Scientist: The target is a DUF6471 domain-containing protein from Pseudomonadota: MTGIEWSERAKALLKAELKRRNVGYRELAEKLTAMGIPETERNIANKISRGGFTAAFLLQCLSAIDCHTLRLSDG

The starting design is an antibody Fv: VH: QVQLVQSGAEVKKPGSSVKVSCKASGYTFDDYNMHWVRQAPGQGLEWMGIILIYSGLTYYNQRFKGRVTITADESTSTAYMELSSLRSEDTAVYYCARGDREEISLDYWGQGTLVTVSS VL: DIVMTQTPLSLSVTPGQPASISCRSSQSLLNEAGDTYLHWYLQKPGQSPQLLIYKVSNRFSGVPDRFSGSGSGTDFTLKISRVEAEDVGVYYCMQLTAPPPTFGQGTKLEIK

A model of the two together, with the target as the first chain:
Amino acid sequence: MTGIEWSERAKALLKAELKRRNVGYRELAEKLTAMGIPETERNIANKISRGGFTAAFLLQCLSAIDCHTLRLSDG
Amino acid sequence: QVQLVQSGAEVKKPGSSVKVSCKASGYTFDDYNMHWVRQAPGQGLEWMGIILIYSGLTYYNQRFKGRVTITADESTSTAYMELSSLRSEDTAVYYCARGDREEISLDYWGQGTLVTVSS
Amino acid sequence: DIVMTQTPLSLSVTPGQPASISCRSSQSLLNEAGDTYLHWYLQKPGQSPQLLIYKVSNRFSGVPDRFSGSGSGTDFTLKISRVEAEDVGVYYCMQLTAPPPTFGQGTKLEIK
């Protein structure tokens, strides 16, 4: 699996967790900002759309939506 | 026309609390955030905290955490900052400033509220 | 905390002459999204601060085009192409890229 394919998988996982919790990008941006991580709805949309975001960003987002476990599986 | 009008000057004794109000007009209140910044006499600017008006979530400068509480009342378009356990070094002008959600800037500021802490 | 260092701390300028103010941050202000939340404010005597330049180089509404901002990373500059009497006051740079937001110590501009 290429680096690009891993990036698309990370994007899909984050989007799935957001959808499961009905958290939009505006709400995510506010939650991150309240954690001391300045973000905008526009920047989150861009980061998620591109899929090349850092592991730190992913962990921050999961923490903001109270996602404490993430199950990885082989595609 | 965006306006932020703050409550009047206050004189406080050490150990007490102060609550400064900031009434907003000329824009949709929950489309923006509100920051609080203070300036001791003859000194520079110090950021205190932010309230995200839509959600009500807050984030405070760690040096004030535990003493500062920021709230908002959407029905009156008013934000509040309360600073507790006042000391003489808290003597300052306190400003509210509107936070742009896209540019992350403090675009419009209130006129300032002088809080003097003396015995 | 990110330390914002302004130079000079004070300058005296003949009307019509240019002025330049430097702001240096202790860490890069470029975030992962490619944004740099570095802003410039002017506090005129007896007034509250007013936004001049946001995100390094963008003039806020109503700000004359004699004000310009530039820079990247850790080094930023505010320039006034022709100083006017109404430009007197203290200029602050501010960063909101990393918590807590911090200001430079200010640069006092006077007319001589």
């Amino acid at each position: 699996m290429t680096g690009i394919e891993w990036s698309e998988r990370a994007k899909a996982l984050l989007k799935a967790e957001l959808k499961r919790r009905n958290v939009g990008y505006r709400e995510l941006a506010e939650k991150l900002t309240a954690m001391g991580i300045p973000e905008t709805e526009r920047n989150i949309a861009n980061k998620i759309s591109r899929g090349g975001f850092t592991a730190a960003f992913l962990l921050q987002c999961l923490s903001a939506i109270d996602c404490h476990t993430l199950r990885l599986s082989d595609g | 026309q965006v306006q932020l009008v703050q409550s009047g000057a206050e004189v406080k004794k050490p150990g007490s609390s102060v609550k400064v109000s900031c009434k907003a007009s000329g824009y949709t209140f929950d489309d923006y955030n509100m920051h609080w910044v203070r300036q001791a006499p003859g000194q520079g600017l110090e950021w205190m905290g932010i309230i995200l008006i839509y959600s009500g979530l807050t984030y405070y400068n760690q040096r004030f955490k535990g003493r500062v509480t920021i709230t908002a009342d959407e029905s009156t378009s008013t934000a509040y900052m309360e600073l507790s356990s006042l000391r003489s070094e808290d003597t300052a002008v306190y400003y509210c400033a509107r936070g742009d959600r896209e540019e992350i800037s403090l675009d419009y500021w209130g006129q300032g509220t002088l809080v003097t802490v003396s015995s | 905390d990110i330390v914002m260092t302004q130079t000079p701390l004070s300058l005296s300028v003949t009307p019509g002459q240019p002025a330049s103010i430097s702001c240096r941050s202790s860490q890069s202000l470029l975030n992962e999204a490619g944004d740099t939340y570095l802003h410039w404010y002017l506090q005129k005597p007896g007034q509250s601060p007013q936004l001049l330049i946001y995100k390094v180089s963008n003039r806020f509404s109503g700000v004359p085009d004699r004000f310009s901002g530039s820079g990247s990373g850790t080094d930023f500059t505010l320039k006034i192409s022709r100083v006017e009497a109404e430009d007197v006051g203290v200029y602050y740079c501010m960063q909101l890229t990393a918590p807590p937001p911090t200001f430079g110590q200010g640069t006092k501009l006077e007319i001589k």

How does it sit?

Colleague: With each chain numbered sequentially, VH L52, Y54, S55, L57 and Y59 in CDR-H2 lie along the target's helical stretch from R26 to M35 and reach G36. CDR-H3 meets target R26, T40 and R42, while CDR-L1 gathers around target N43 and CDR-L3 touches target G36. All structures and binding effects here are predictions, not experimental findings. Each mutant is compared with the best design so far, the reference.

Scientist: Would the VH L57F mutant bind better or worse than the starting design?

Colleague: Worse, by prediction. Leucine rests against target K31 and A34. The larger ring may not fit there, but the mutant cannot be placed reliably, so that is only an inference.

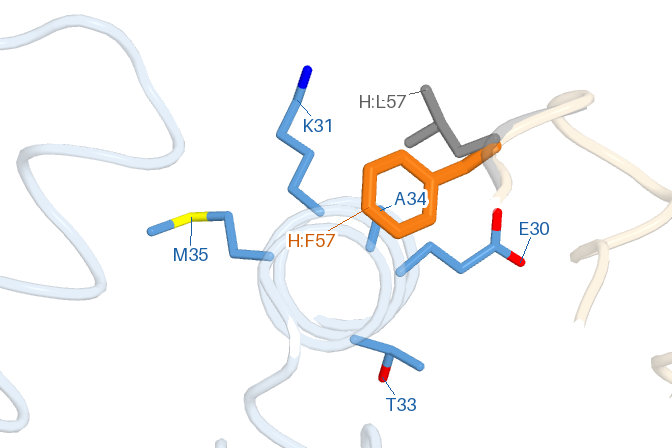
VH L57F laid onto the earlier design's pose, with the old side chain gray, the new one orange and target residues including K31 and A34 blue. Each close-up shows one of several predicted models, with close polar atoms joined by dashes; the text goes by what most predictions agree on, which may be fewer bonds.

Scientist: I'm deciding whether to order VH Y59D. Does it bind better or worse?

Colleague: Worse; predicted binding drops. Tyrosine covers target A34, M35 and G36 at the helix end. The mutant's pose is uncertain, but a short, charged aspartate seems a poor match for that uncharged patch.

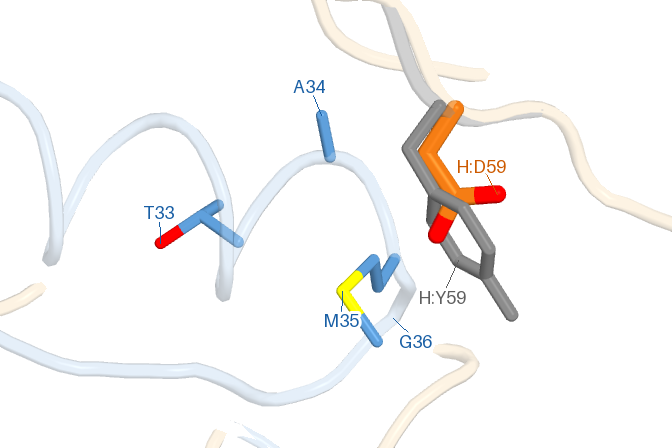
VH Y59D laid onto the earlier design's pose, beside target A34, M35 and G36.

Scientist: What is the net effect of VL A33D?

Colleague: A net gain in modelled binding, so this becomes the reference. Aspartate keeps alanine's contact with target N43 and adds a salt bridge to target K47. That attraction apparently outweighs having the negative target E39 nearby.

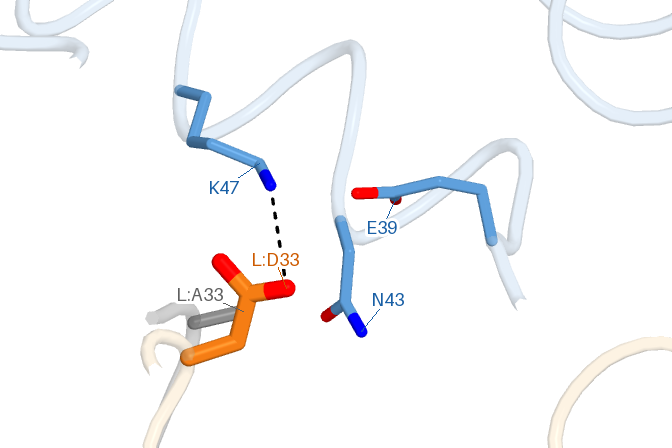
VL A33D with target E39, N43 and K47.

Scientist: Does VH N33Y bring about stronger binding?

Colleague: Yes, much stronger binding is predicted, and the edit is carried forward. Asparagine only grazes target E30, whereas tyrosine lies against it. Elsewhere, VH D31 gains a salt bridge to target R26, and VL Y37 loses its hydrogen bond to target N43. The ring probably fills space beside the helix, though the new bridge may contribute.

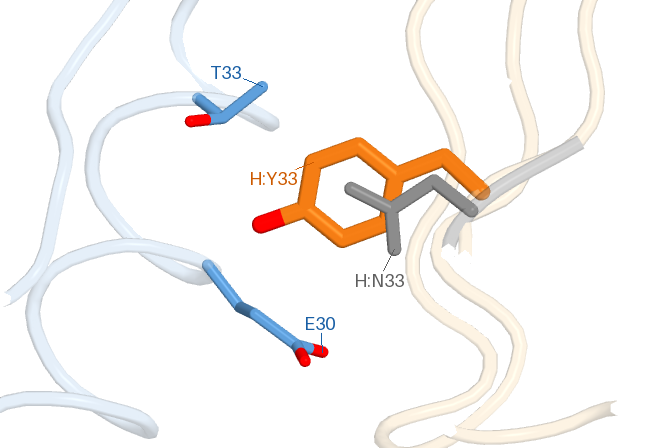
VH N33Y with target E30 and T33.

Scientist: Does binding get worse or better with VH S55T?

Colleague: Most likely neither, according to the prediction, so serine stays. Both residues touch target E30 and hydrogen-bond to it through backbone and side chain, as their shared hydroxyl would suggest. A salt bridge also appears between VH R101 and target E41, without evident benefit.

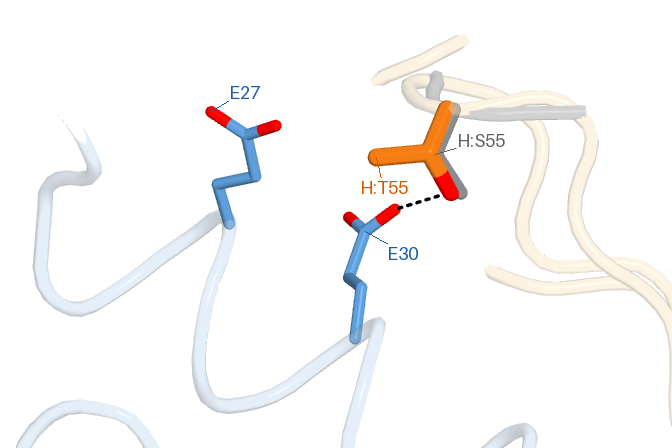
VH S55T with target E27 and E30.

Scientist: Should VH Y33Q go into the affinity-maturation round?

Colleague: No; it seems to undermine computed binding. Tyrosine's contact with target E30 disappears, and glutamine finds no lasting partner. VH L52 also loses touch with target A34. The bridge from VH R101 to target E41 appears again, but apparently cannot make up for the lost packing.

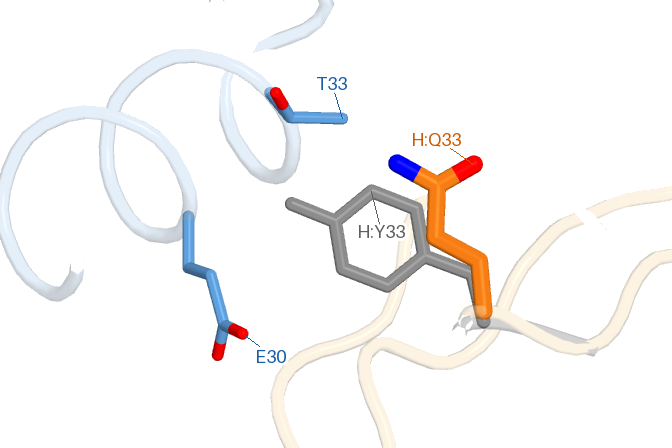
VH Y33Q with target E30 and T33.

Scientist: Would VH L52Y bind better or worse than the reference?

Colleague: Far worse, in the prediction. Leucine nestles among target E30, T33 and A34. A bulky tyrosine could push the loop off this helix, although there is no dependable pose to confirm that.

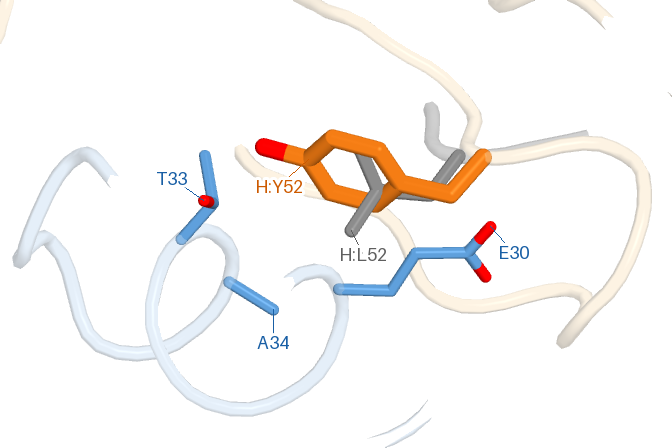
VH L52Y with target E30, T33 and A34.

Scientist: If I order VH Y33H, should I expect better or worse binding?

Colleague: Worse; modelled binding drops, so tyrosine stays. Histidine still lies against target E30, and VH I104 picks up target P38, but the salt bridge from VH D31 to target R26 is lost. The smaller ring may support the surrounding contacts less well in this reference.

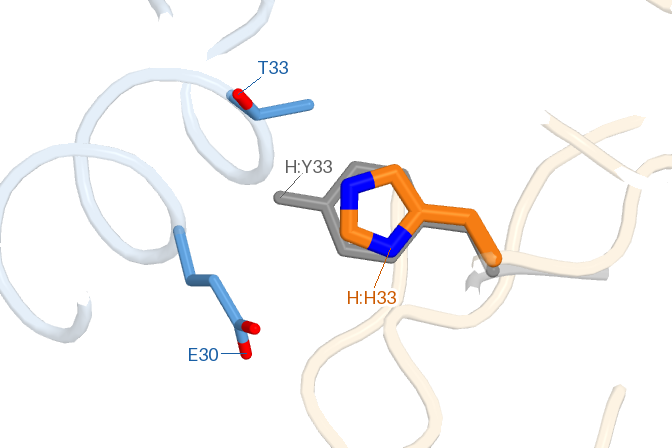
VH Y33H with target E30 and T33.

Scientist: What is the net effect of altering the reference with VL P99M?

Colleague: A predicted net gain, and the edit is kept. Proline contacts target G36, while methionine reaches both G36 and P38. Its long, flexible, nonpolar side chain plausibly suits this target loop by covering more of its surface.

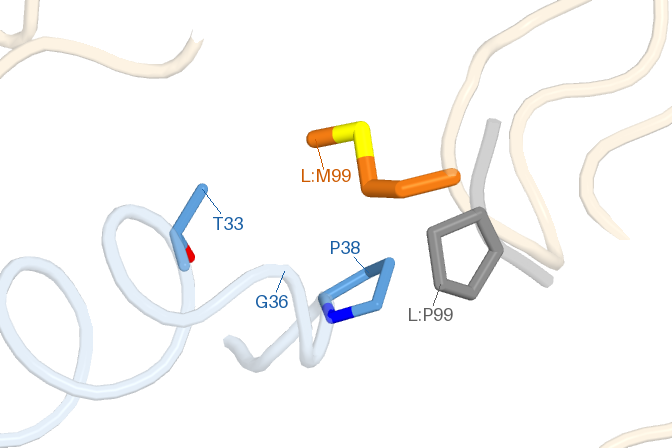
VL P99M with target T33, G36 and P38.

Scientist: Does VH I104L strengthen binding?

Colleague: Yes, stronger binding is expected, making this mutant the reference. Both isomers rest against target T40. The difference appears at VH E102, which gains hydrogen bonds to target T40 and the backbone of target E41 and R42. Moving the side-chain branch may let CDR-H3 settle more closely.

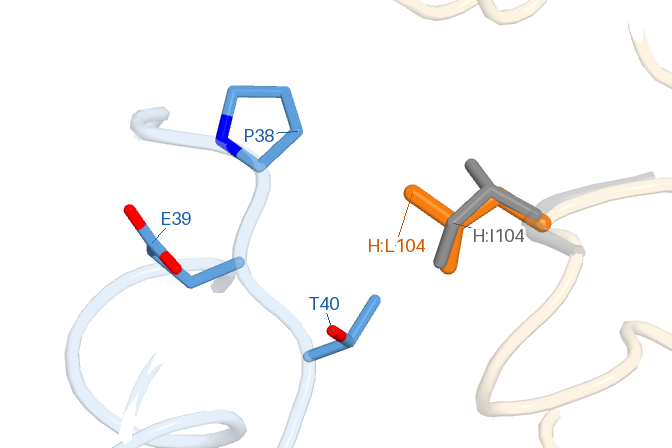
VH I104L with target P38, E39 and T40.

Scientist: Can you tell me whether binding gets worse or better with VH Y54F?

Colleague: Most likely neither, as modelled, and the reference stands. Phenylalanine lies against target R26 and E30 just as tyrosine does, which suggests that the hydroxyl adds little.

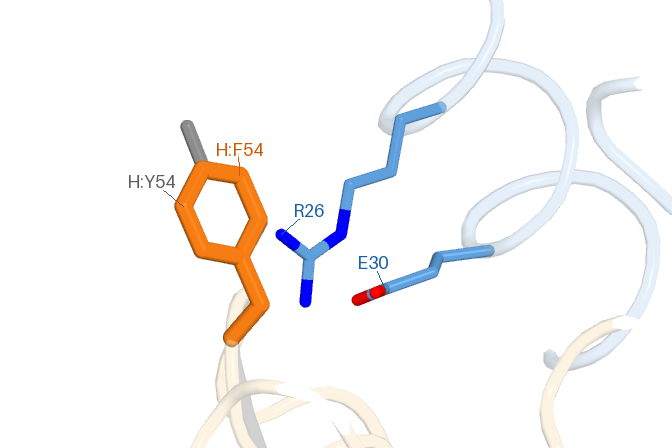
VH Y54F with target R26 and E30.

Scientist: Does VH D31E belong in the maturation round?

Colleague: It's optional; predicted binding seems unaffected, and aspartate stays. The longer glutamate keeps the charge but only brushes target R26, where aspartate forms a salt bridge. That bridge therefore seems dispensable here, which cautions against using it alone to explain the VH 33 results.

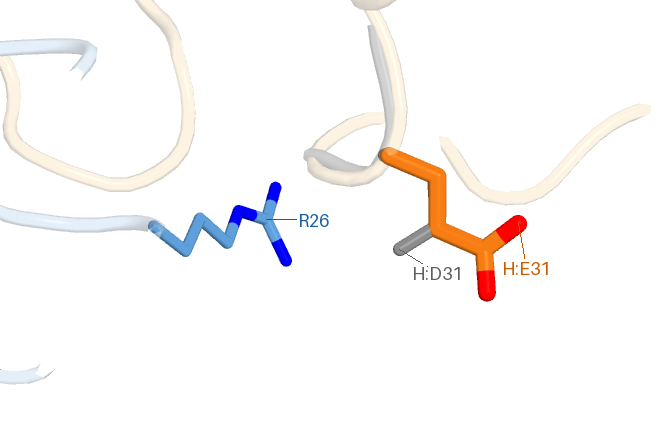
VH D31E with target R26.

Scientist: Would VH L57G bind better or worse than the reference?

Colleague: Neither; it is computed to be about the same, and is not adopted. Leucine's packing against target K31 and A34 shrinks to a faint touch on A34. Given the loss with phenylalanine, this position appears to tolerate losing its side chain better than gaining a bulky ring.

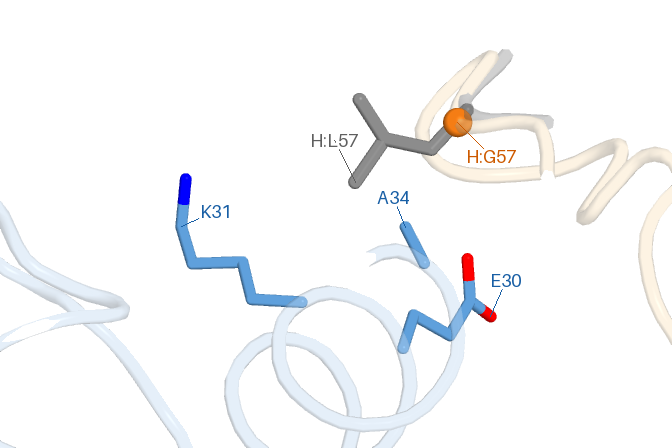
VH L57G with target E30, K31 and A34.

Scientist: I'm weighing an order for VH L52K. Is it better or worse?

Colleague: Far worse; predicted binding drops sharply. Lysine still meets target E30 and T33 but loses A34, and VH E102 loses its hydrogen bond to the backbone of target E41. No salt bridge forms with target E30, so the charge may be partly buried without compensation. Together with the tyrosine result, this points to a need for a compact, nonpolar side chain.

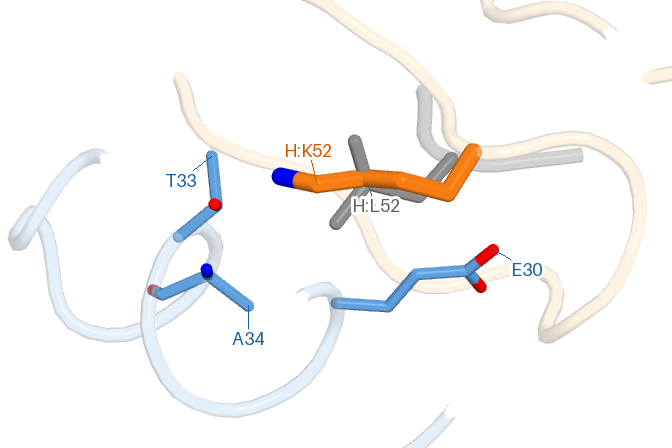
VH L52K with target E30, T33 and A34.

Scientist: What net effect does VH R101D have?

Colleague: A net loss in computed binding. Arginine lies against target R26, despite their like charges, and forms a salt bridge with target E41. Aspartate does neither and merely skims target T40, while VH E102 loses its hydrogen bonds to target T40, E41 and R42. Another negative charge near VH E102 and target E41 may unsettle the loop.

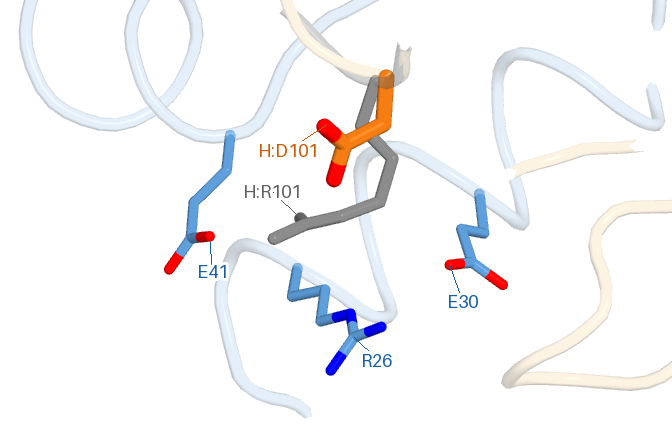
VH R101D with target R26, E30 and E41.

Scientist: On the present reference, does VH Y33H bring about stronger binding?

Colleague: No; predicted binding roughly matches the reference, which keeps tyrosine. Either ring rests against target E30, and this time no other contact is lost. The same edit is unfavorable before VL P99M and VH I104L are included, so its cost seems to depend on the rest of the interface.

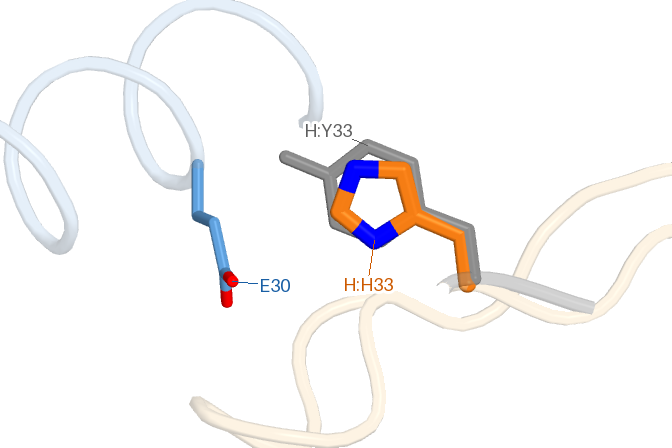
VH Y33H with target E30.

Scientist: Does binding get worse or better with VH R101S?

Colleague: Most likely neither, on these predictions, so arginine remains. Serine gives up the contacts with target R26 and E41 and scarcely reaches target T40, much like aspartate, but the VH E102 hydrogen bonds survive. That suggests aspartate's penalty comes from its charge and the disturbed bonds more than from removing arginine.

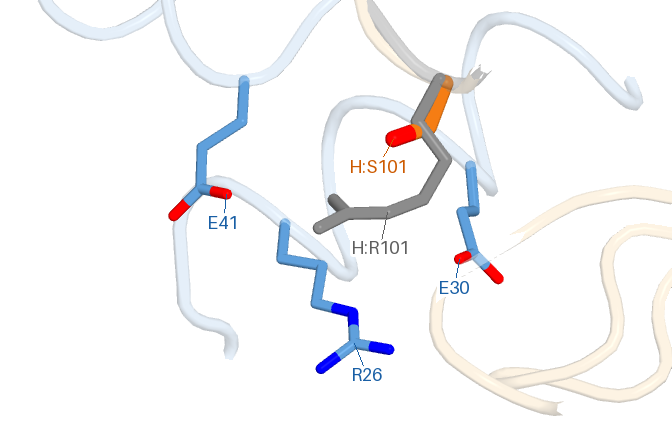
VH R101S with target R26, E30 and E41.

Scientist: Should VL Y37S go into the maturation round?

Colleague: Optional; modelled binding seems unaffected, and the edit is not carried forward. In this reference, tyrosine again hydrogen-bonds to target N43, while the shorter serine makes no persistent contact. The bond may matter little because VL D33 and D35 also engage that target residue.

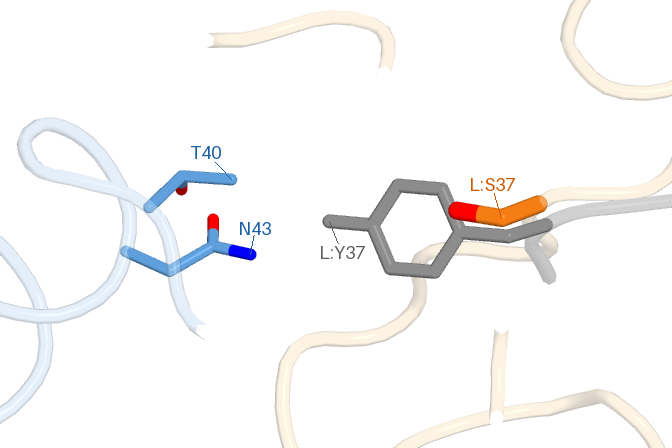
VL Y37S with target T40 and N43.

Scientist: Which design ranks highest overall?

Colleague: The one combining VH N33Y and I104L with VL A33D and P99M. It is predicted to bind far better than the start, with a confidently modelled interface. Its sequence is: VH: QVQLVQSGAEVKKPGSSVKVSCKASGYTFDDYYMHWVRQAPGQGLEWMGIILIYSGLTYYNQRFKGRVTITADESTSTAYMELSSLRSEDTAVYYCARGDREELSLDYWGQGTLVTVSS VL: DIVMTQTPLSLSVTPGQPASISCRSSQSLLNEDGDTYLHWYLQKPGQSPQLLIYKVSNRFSGVPDRFSGSGSGTDFTLKISRVEAEDVGVYYCMQLTAMPPTFGQGTKLEIK

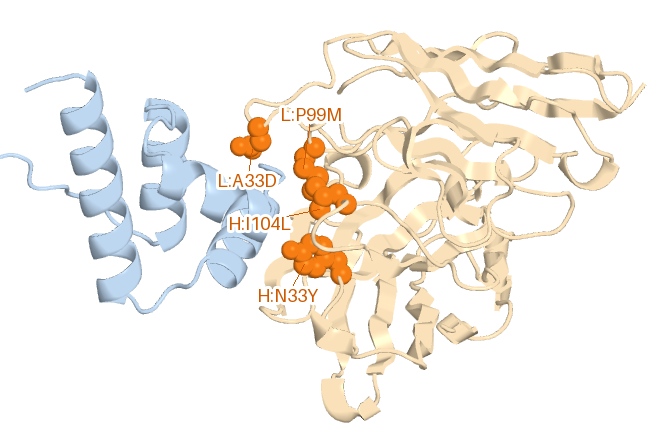
The final complex, with the target pale blue, the binder pale orange and the side chains that differ from the start as orange spheres.

Scientist: So what does this target want from a binder?

Colleague: Along the target helix bearing E30, T33 and A34, the predictions favor a close fit: leucine at VH 52, a ring at VH 33, with tyrosine the more dependable choice, and tyrosine at VH 59 over the helix end. Either tyrosine or phenylalanine serves at VH 54, and either serine or threonine at VH 55.

Across the target loop from G36 to T40, they favor methionine at VL 99 and leucine at VH 104, with VH E102 placed to hydrogen-bond to target T40 and the adjoining backbone. Near target K47, they favor the negative charge of aspartate at VL 33.

The substitutions to avoid, by prediction, are above all tyrosine or lysine at VH 52, then phenylalanine at VH 57, glutamine at VH 33, and aspartate at VH 59 or 101. Not every contact needs preserving: VH D31E, L57G and R101S and VL Y37S each give up interactions at little predicted cost, though that applies to each edit alone.